The target is a VbhA antitoxin domain-containing protein from Actinomycetes, possibly just one domain of it. Its binding site is mostly helical, with a hydrophobic patch bordered by charged side chains.

Target sequence: MDTTFDIETRWPDLFDGLTDEQRSTVIDTLASAWHEGHVPERERVEILVAFTRGDIDAAESARRTAAFRARRRAGTDRHAS

Starting minibinder, 78 residues: DRKERQLRRLVQRIAANAYRRNGGRPLPRAAIRRIVERALRIFVRRLRAEGIEVDPDKKDVLRVVIMMETGAALRALA

Predicted starting complex, target first:
């Protein structure tokens, strides 16, 4: 499978409110994470965009990220039942 | 905000050194990316030495902060 980094094509709505500089910052950050083996997930990109735009601070970003990860863990456990 | 000031000072120092090495001329994108990755590596190491967890999600946020601080630092030097 040829995996490509195409988050702008996959989730274009997430980038609509960003300046060109903010968009480049998010894209470069996620590309670096992708290269390190971290597959982008829609909700994680939403949180990163909100932080980059200045809508939330780092503490709120961390809280939302923790809530997202907790939901994924809970969903995995329920799935096994 | 203490960690934010520490990060800003680190980024400013790395950016200033790179800017001077480049003869005070605008840096190419590759050089800017090197500043960001160097600052990120150093700051993550410091956080971990203090017992602060740095998972991939936090690293992404730090990279965004460092990219913005790098831009600001280079604009101030120009």
């Amino acid at each position: 499978m040829d995996t490509t980094f195409d988050i702008e094509t996959r989730w274009p709505d997430l980038f609509d409110g960003l300046t060109d500089e903010q968009r480049s910052t998010v894209i470069d950050t996620l590309a670096s994470a992708w290269h390190e083996g971290h597959v982008p997930e829609r909700e994680r990109v939403e949180i990163l965009v909100a932080f980059t735009r200045g809508d939330i601070d780092a503490a709120e970003s961390a809280r939302r990220t923790a809530a997202f990860r907790a939901r994924r863990r809970a969903g995995t456990d329920r799935h096994a039942s | 905000d203490r960690k934010e000031r520490q990060l800003r000072r680190l980024v400013q120092r790395i950016a200033a050194n790179a800017y001077r090495r480049n003869g005070g001329r605008p840096l190419p994108r590759a050089a800017i990316r090197r500043i960001v990755e160097r600052a990120l590596r150093i700051f993550v190491r410091r956080l971990r030495a203090e017992g602060i967890e740095v998972d991939p999600d936090k690293k992404d946020v730090l990279r965004v902060v460092i990219m913005m601080e790098t831009g600001a630092a280079l604009r101030a030097l120009a």

The target's patch comprises Thr25, Thr29, Leu48, Phe51 and Thr52. Around it lie acidic Glu21, Asp28 and Glu36 and basic Arg44 and Arg69. Each round makes substitutions in the best design so far, called the template. All structures and binding effects here are computed, not measured.

## Round 1: Positions 60 and 64

Problem: How does p.Asp60Phe + p.Val64Ser change affinity for the target?

Solution: It probably lowers it. On binder helix 3, Phe60 gains hydrophobic contacts but gives up aspartate's salt bridge to target Arg44. Val64 spans the target's patch, whereas the small, polar serine touches only Phe51. Either loss could be responsible.

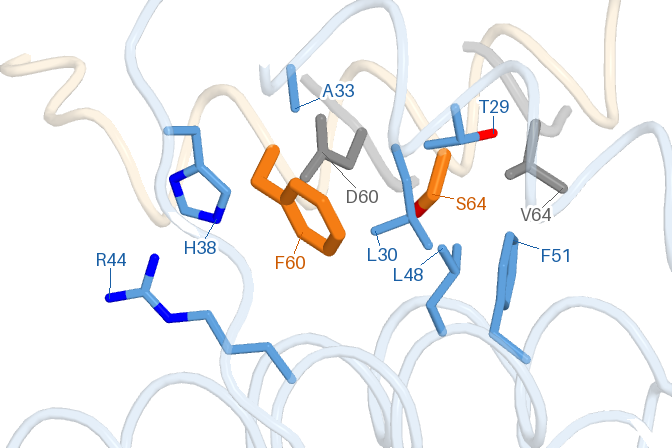
The p.Asp60Phe + p.Val64Ser substitutions, with old side chains gray, new ones orange, and target residues including Thr29, Arg44 and Phe51 blue. Here and below, any dashes link polar atoms that lie close in one sampled model; the text counts only contacts that most of the models share.

## Round 2: Positions 37 and 67

Problem: Does p.Glu37Leu + p.Met67Tyr make this a weaker binder?

Solution: No, it is predicted to be much stronger, and it becomes the template. Leu37, on helix 2, makes no steady contact but removes a negative charge near target Glu36. Tyr67, on helix 3, lies against target Thr25 and Asp28 as methionine did, while binder Arg29 and Arg33 gain contacts. Both reduced repulsion and aromatic packing may contribute.

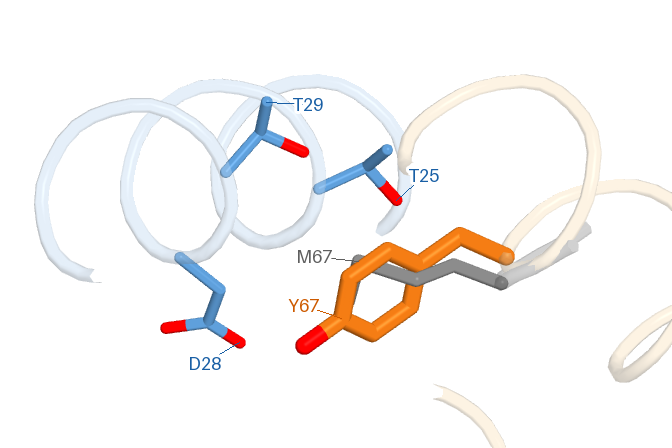
The p.Met67Tyr substitution beside target Thr25, Asp28 and Thr29.

## Round 3: Position 29

Problem: Estimate whether p.Arg29His improves, impairs or maintains binding.

Solution: It likely impairs it severely. From helix 2, Arg29 hydrogen-bonds to the backbone of target Ser24 and forms a salt bridge with Asp28. Histidine, shorter and mostly neutral, probably cannot do both, though the variant cannot be placed reliably on the target.

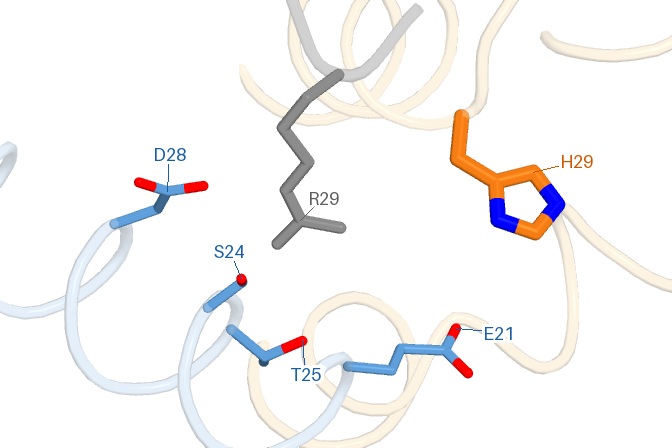
The p.Arg29His variant overlaid on the template's pose, near target Ser24 and Asp28.

## Round 4: Position 64

Problem: What does p.Val64Leu do to affinity?

Solution: It probably lowers it. Leucine keeps most of valine's contacts but loses target Thr52. Although binder Asp57 and Asp60 gain hydrogen bonds to target His38, the longer side chain seems to fit the patch less well.

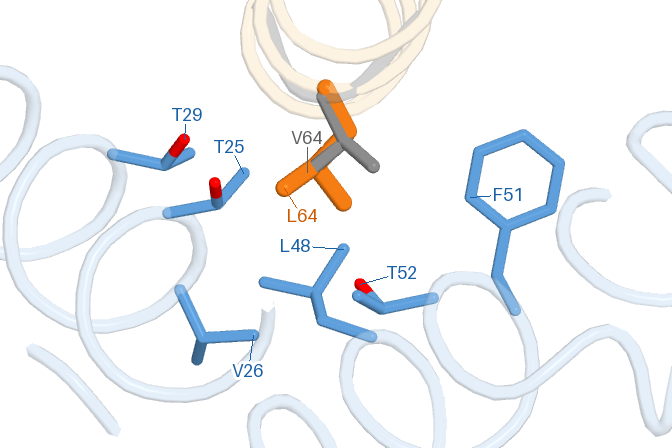
The p.Val64Leu substitution among target Thr25, Thr29, Leu48, Phe51 and Thr52.

## Round 5: Position 56

Problem: Does p.Pro56Tyr weaken binding?

Solution: Yes, predicted binding is far weaker. Pro56 begins helix 3 and rests against target His38, while tyrosine finds no lasting partner. The binder shifts, losing links to target Ser24, Asp28 and Arg44, perhaps because the large ring cannot be accommodated.

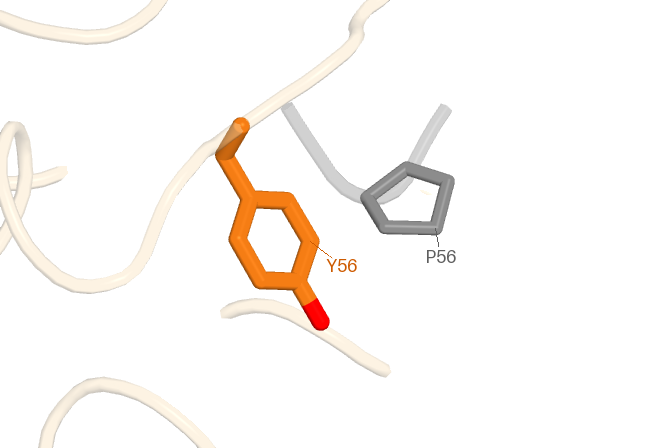
The p.Pro56Tyr substitution, with the old binder overlaid on the new pose and no target residue close enough to draw.

## Round 6: Position 63

Problem: Is p.Arg63Tyr likely to improve, impair or maintain binding?

Solution: It likely impairs it greatly. Arg63, on helix 3, touches target Thr29 and Ser32 and pairs with Glu36. Tyrosine lies against Asp28 and Thr29 instead, and the missing salt bridge is a plausible cause.

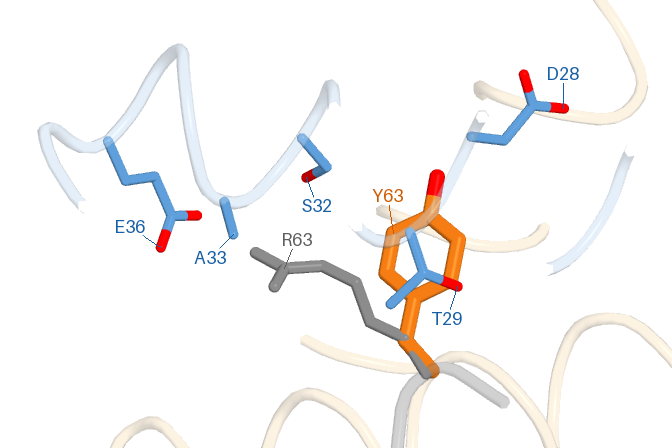
The p.Arg63Tyr substitution with target Asp28, Thr29, Ser32 and Glu36.

## Round 7: Position 60

Problem: How does p.Asp60Asn change affinity?

Solution: It probably raises it, and this variant becomes the template. In the outgoing template, Asp60 touches only target Thr29, without its original salt bridge. Asparagine also reaches Leu48, and binder Asp55 gains a salt bridge to target Arg69. A neutral amide may be easier to bury beside the patch than an unpaired charge.

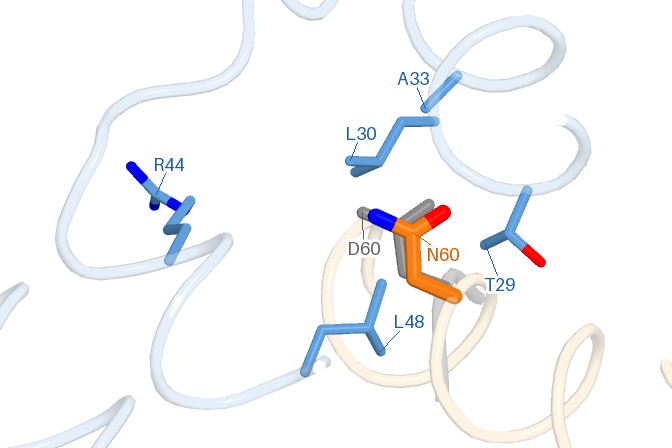
The p.Asp60Asn substitution near target Thr29, Arg44 and Leu48.

## Round 8: Position 64

Problem: Does p.Val64Met make this a weaker binder?

Solution: Yes, it is predicted to be much weaker. No dependable binding arrangement emerges, so methionine's contacts are unknown. Its long, flexible chain may overfill the space where compact valine meets the patch.

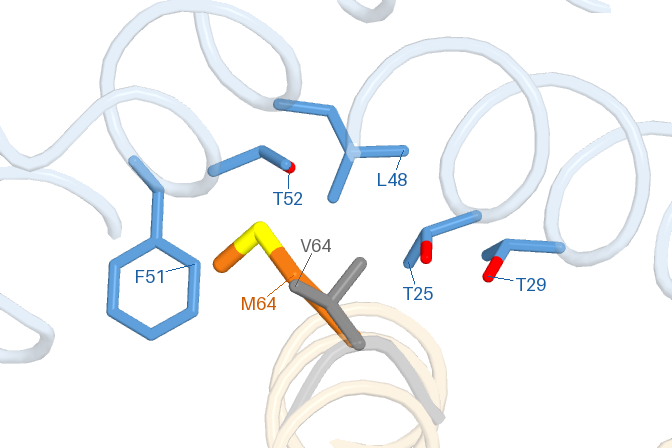
The p.Val64Met variant superimposed on the template's pose, with target Thr29, Leu48 and Phe51.

## Round 9: Position 56

Problem: Estimate whether p.Pro56His improves, impairs or maintains binding.

Solution: It likely maintains it. Histidine preserves the contact with target His38 that tyrosine loses, suggesting that fit here matters more than proline's rigidity. The template keeps proline.

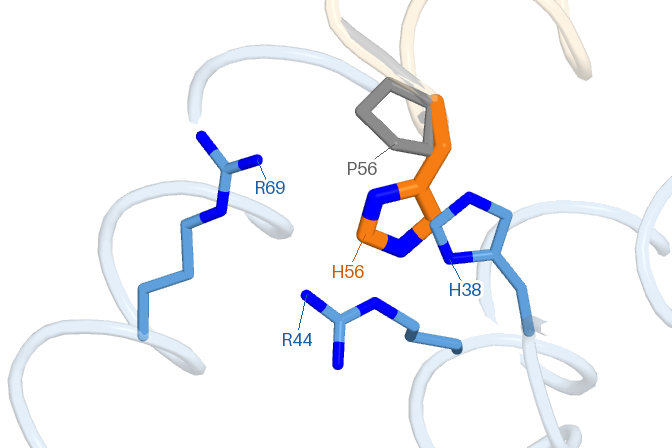
The p.Pro56His substitution beside target His38, Arg44 and Arg69.

## Round 10: Positions 57 and 63

Problem: How does p.Asp57Lys + p.Arg63Glu affect affinity?

Solution: It probably lowers it sharply. In the template, helix 3 pairs Asp57 with target Arg44 and Arg69, and Arg63 with target Glu36. Reversing both charges presumably turns attraction into repulsion, but the modelled complex is unreliable and the two effects cannot be separated.

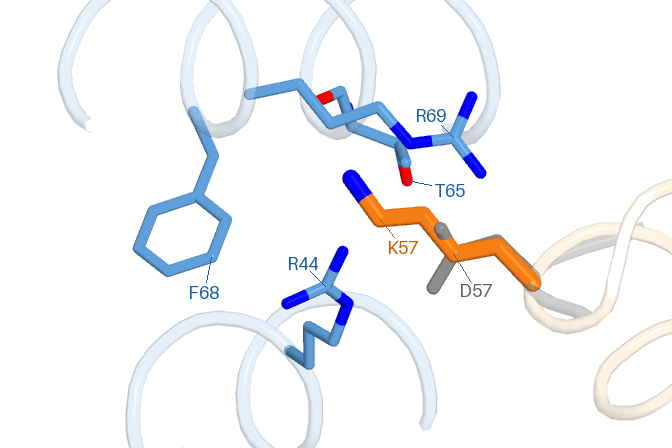
The p.Asp57Lys substitution overlaid on the template's pose, near target Arg44, Thr65 and Arg69.

## Round 11: Position 61

Problem: Does p.Val61Tyr weaken binding?

Solution: No, predicted binding is about the same. This helix 3 position still touches target Phe51, and tyrosine also reaches Ala58. There appears to be room for a ring but little reward, so valine stays.

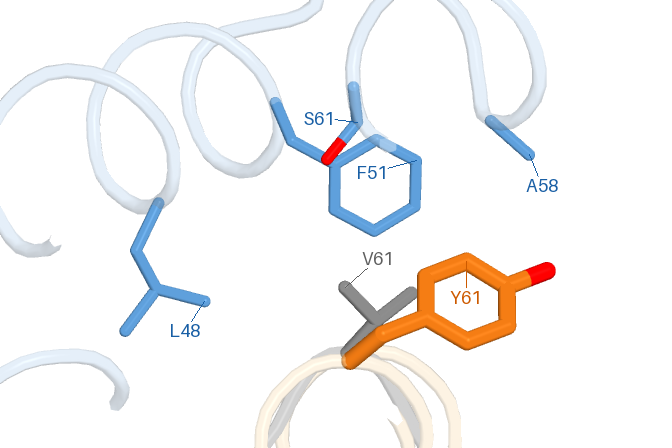
The p.Val61Tyr substitution next to target Phe51 and Ala58.

## Round 12: Positions 50 and 67

Problem: Should p.Glu50Ser + p.Tyr67Arg improve, impair or maintain binding?

Solution: It likely maintains it, leaving the template unchanged. Position 50, on helix 2, has no steady target contact either way. Arg67 trades packing against target Asp28 for a salt bridge with Glu21, while binder Arg29 loses its hydrogen bond to target Ser24. Gains and losses may cancel.

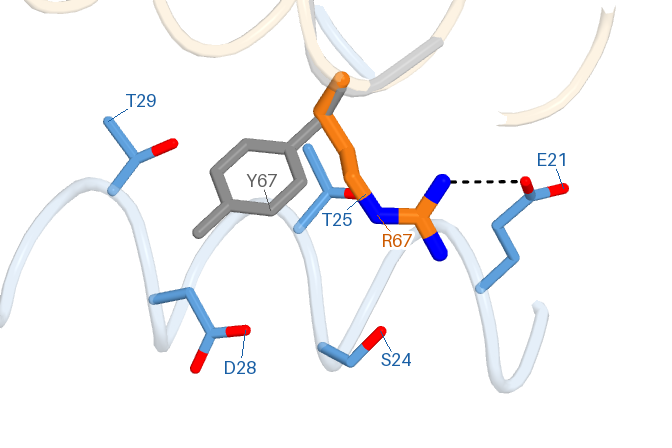
The p.Tyr67Arg substitution with target Glu21, Thr25 and Asp28.

## Round 13: Positions 67 and 68

Problem: How does p.Tyr67Arg + p.Met68Arg change affinity?

Solution: It probably leaves it about the same, and neither substitution is kept. Arg67 again pairs with target Glu21, and the bond to Ser24 again disappears. Next door, Arg68 replaces methionine's packing against target Thr52 with hydrogen bonds to the Phe51 and Thr52 backbone. These may only repay the cost of pulling arginine from water.

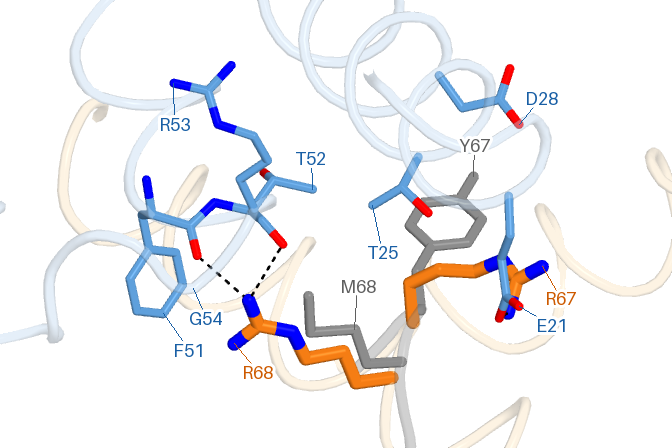
The p.Tyr67Arg + p.Met68Arg substitutions near target Glu21, Phe51 and Thr52.

## Round 14: Positions 33 and 71

Problem: Does p.Arg33Lys + p.Gly71Tyr make this a weaker binder?

Solution: Yes, it is expected to be far weaker, with no trustworthy bound structure. In the template, Arg33 on helix 2 leans against target Asp28, and Gly71 on helix 3 just grazes target Glu21. A bulky ring replacing glycine could crowd the interface, though this pair alone cannot establish that.

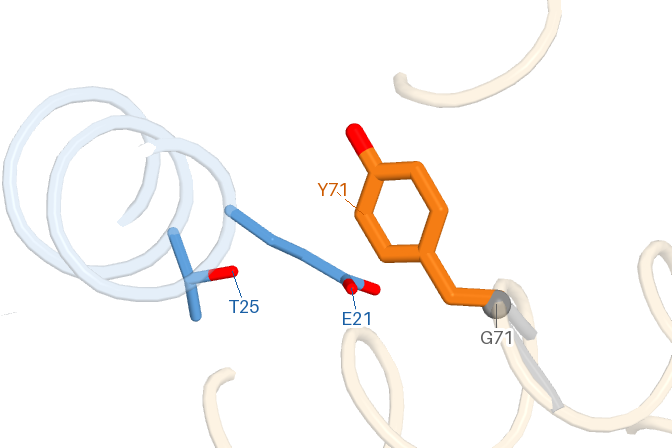
The p.Gly71Tyr substitution overlaid on the template's pose, beside target Glu21 and Thr25.

## Round 15: Position 29

Problem: Estimate whether p.Arg29Lys improves, impairs or maintains binding.

Solution: It likely impairs it. Lysine only brushes target Ser24, losing both the backbone hydrogen bond and the Asp28 salt bridge. Together with the histidine result, this suggests that arginine's reach and branched, hydrogen-bonding tip matter beyond charge alone.

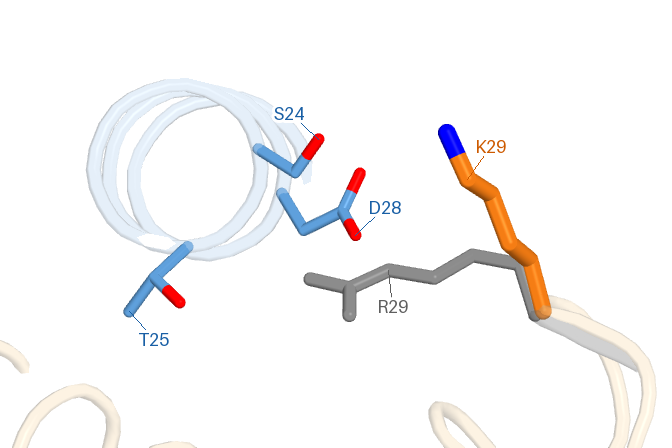
The p.Arg29Lys substitution near target Ser24, Thr25 and Asp28.

## Round 16: Position 33

Problem: How does p.Arg33Lys alone change affinity?

Solution: It probably leaves it unchanged, and arginine stays. Lysine keeps the contact with target Asp28 and adds a salt bridge there, while binder Arg29 loses packing against target Ser24. This tolerance points to p.Gly71Tyr as the likely liability in round 14.

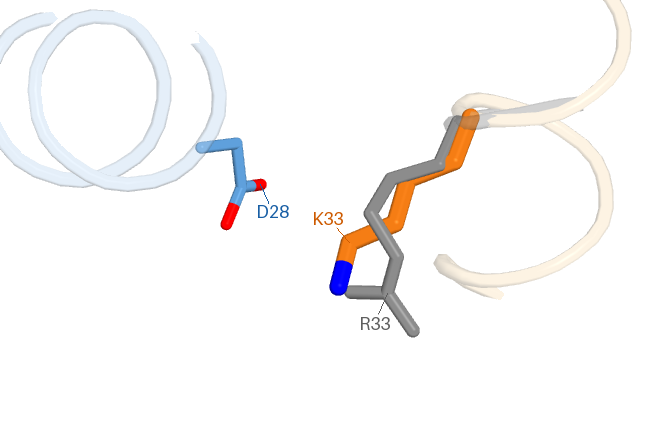
The p.Arg33Lys substitution beside target Asp28.

## What the target asks of a binder

The best design carries p.Glu37Leu + p.Asp60Asn + p.Met67Tyr. Its interface is modelled with confidence, and it is predicted to bind far better than the start.

Final sequence: DRKERQLRRLVQRIAANAYRRNGGRPLPRAAIRRIVLRALRIFVRRLRAEGIEVDPDKKNVLRVVIYMETGAALRALA

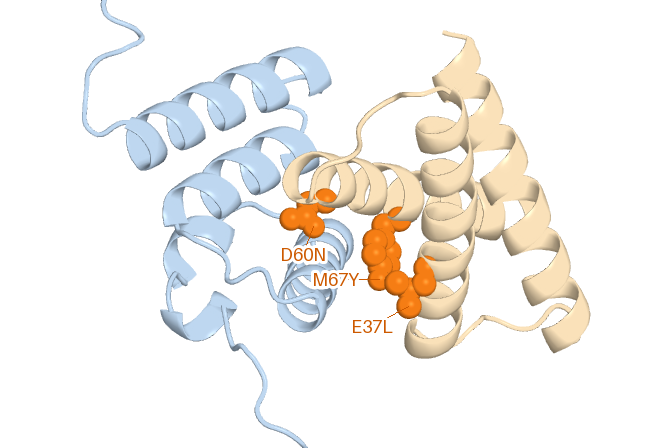
The final complex, with the target pale blue, the binder pale orange and side chains that differ from the start as orange spheres.

The predictions favor a binder whose helix 3 sets compact Val64 into the hydrophobic patch, with neutral Asn60 alongside. Around that core, they favor matched charges: Asp57 facing target Arg44 and Arg69, Arg63 facing target Glu36, and Arg29 reaching target Ser24 and Asp28. Uncharged Leu37 and aromatic Tyr67 are favored as a pair.

The binder appears to tolerate histidine at 56, tyrosine at 61, lysine at 33 and, in the combinations tried, arginine at 67. The predictions argue against smaller polar or longer side chains at 64, tyrosine at 56 or 63 and probably at 71, shorter replacements for Arg29, and reversing the charges at 57 and 63 together.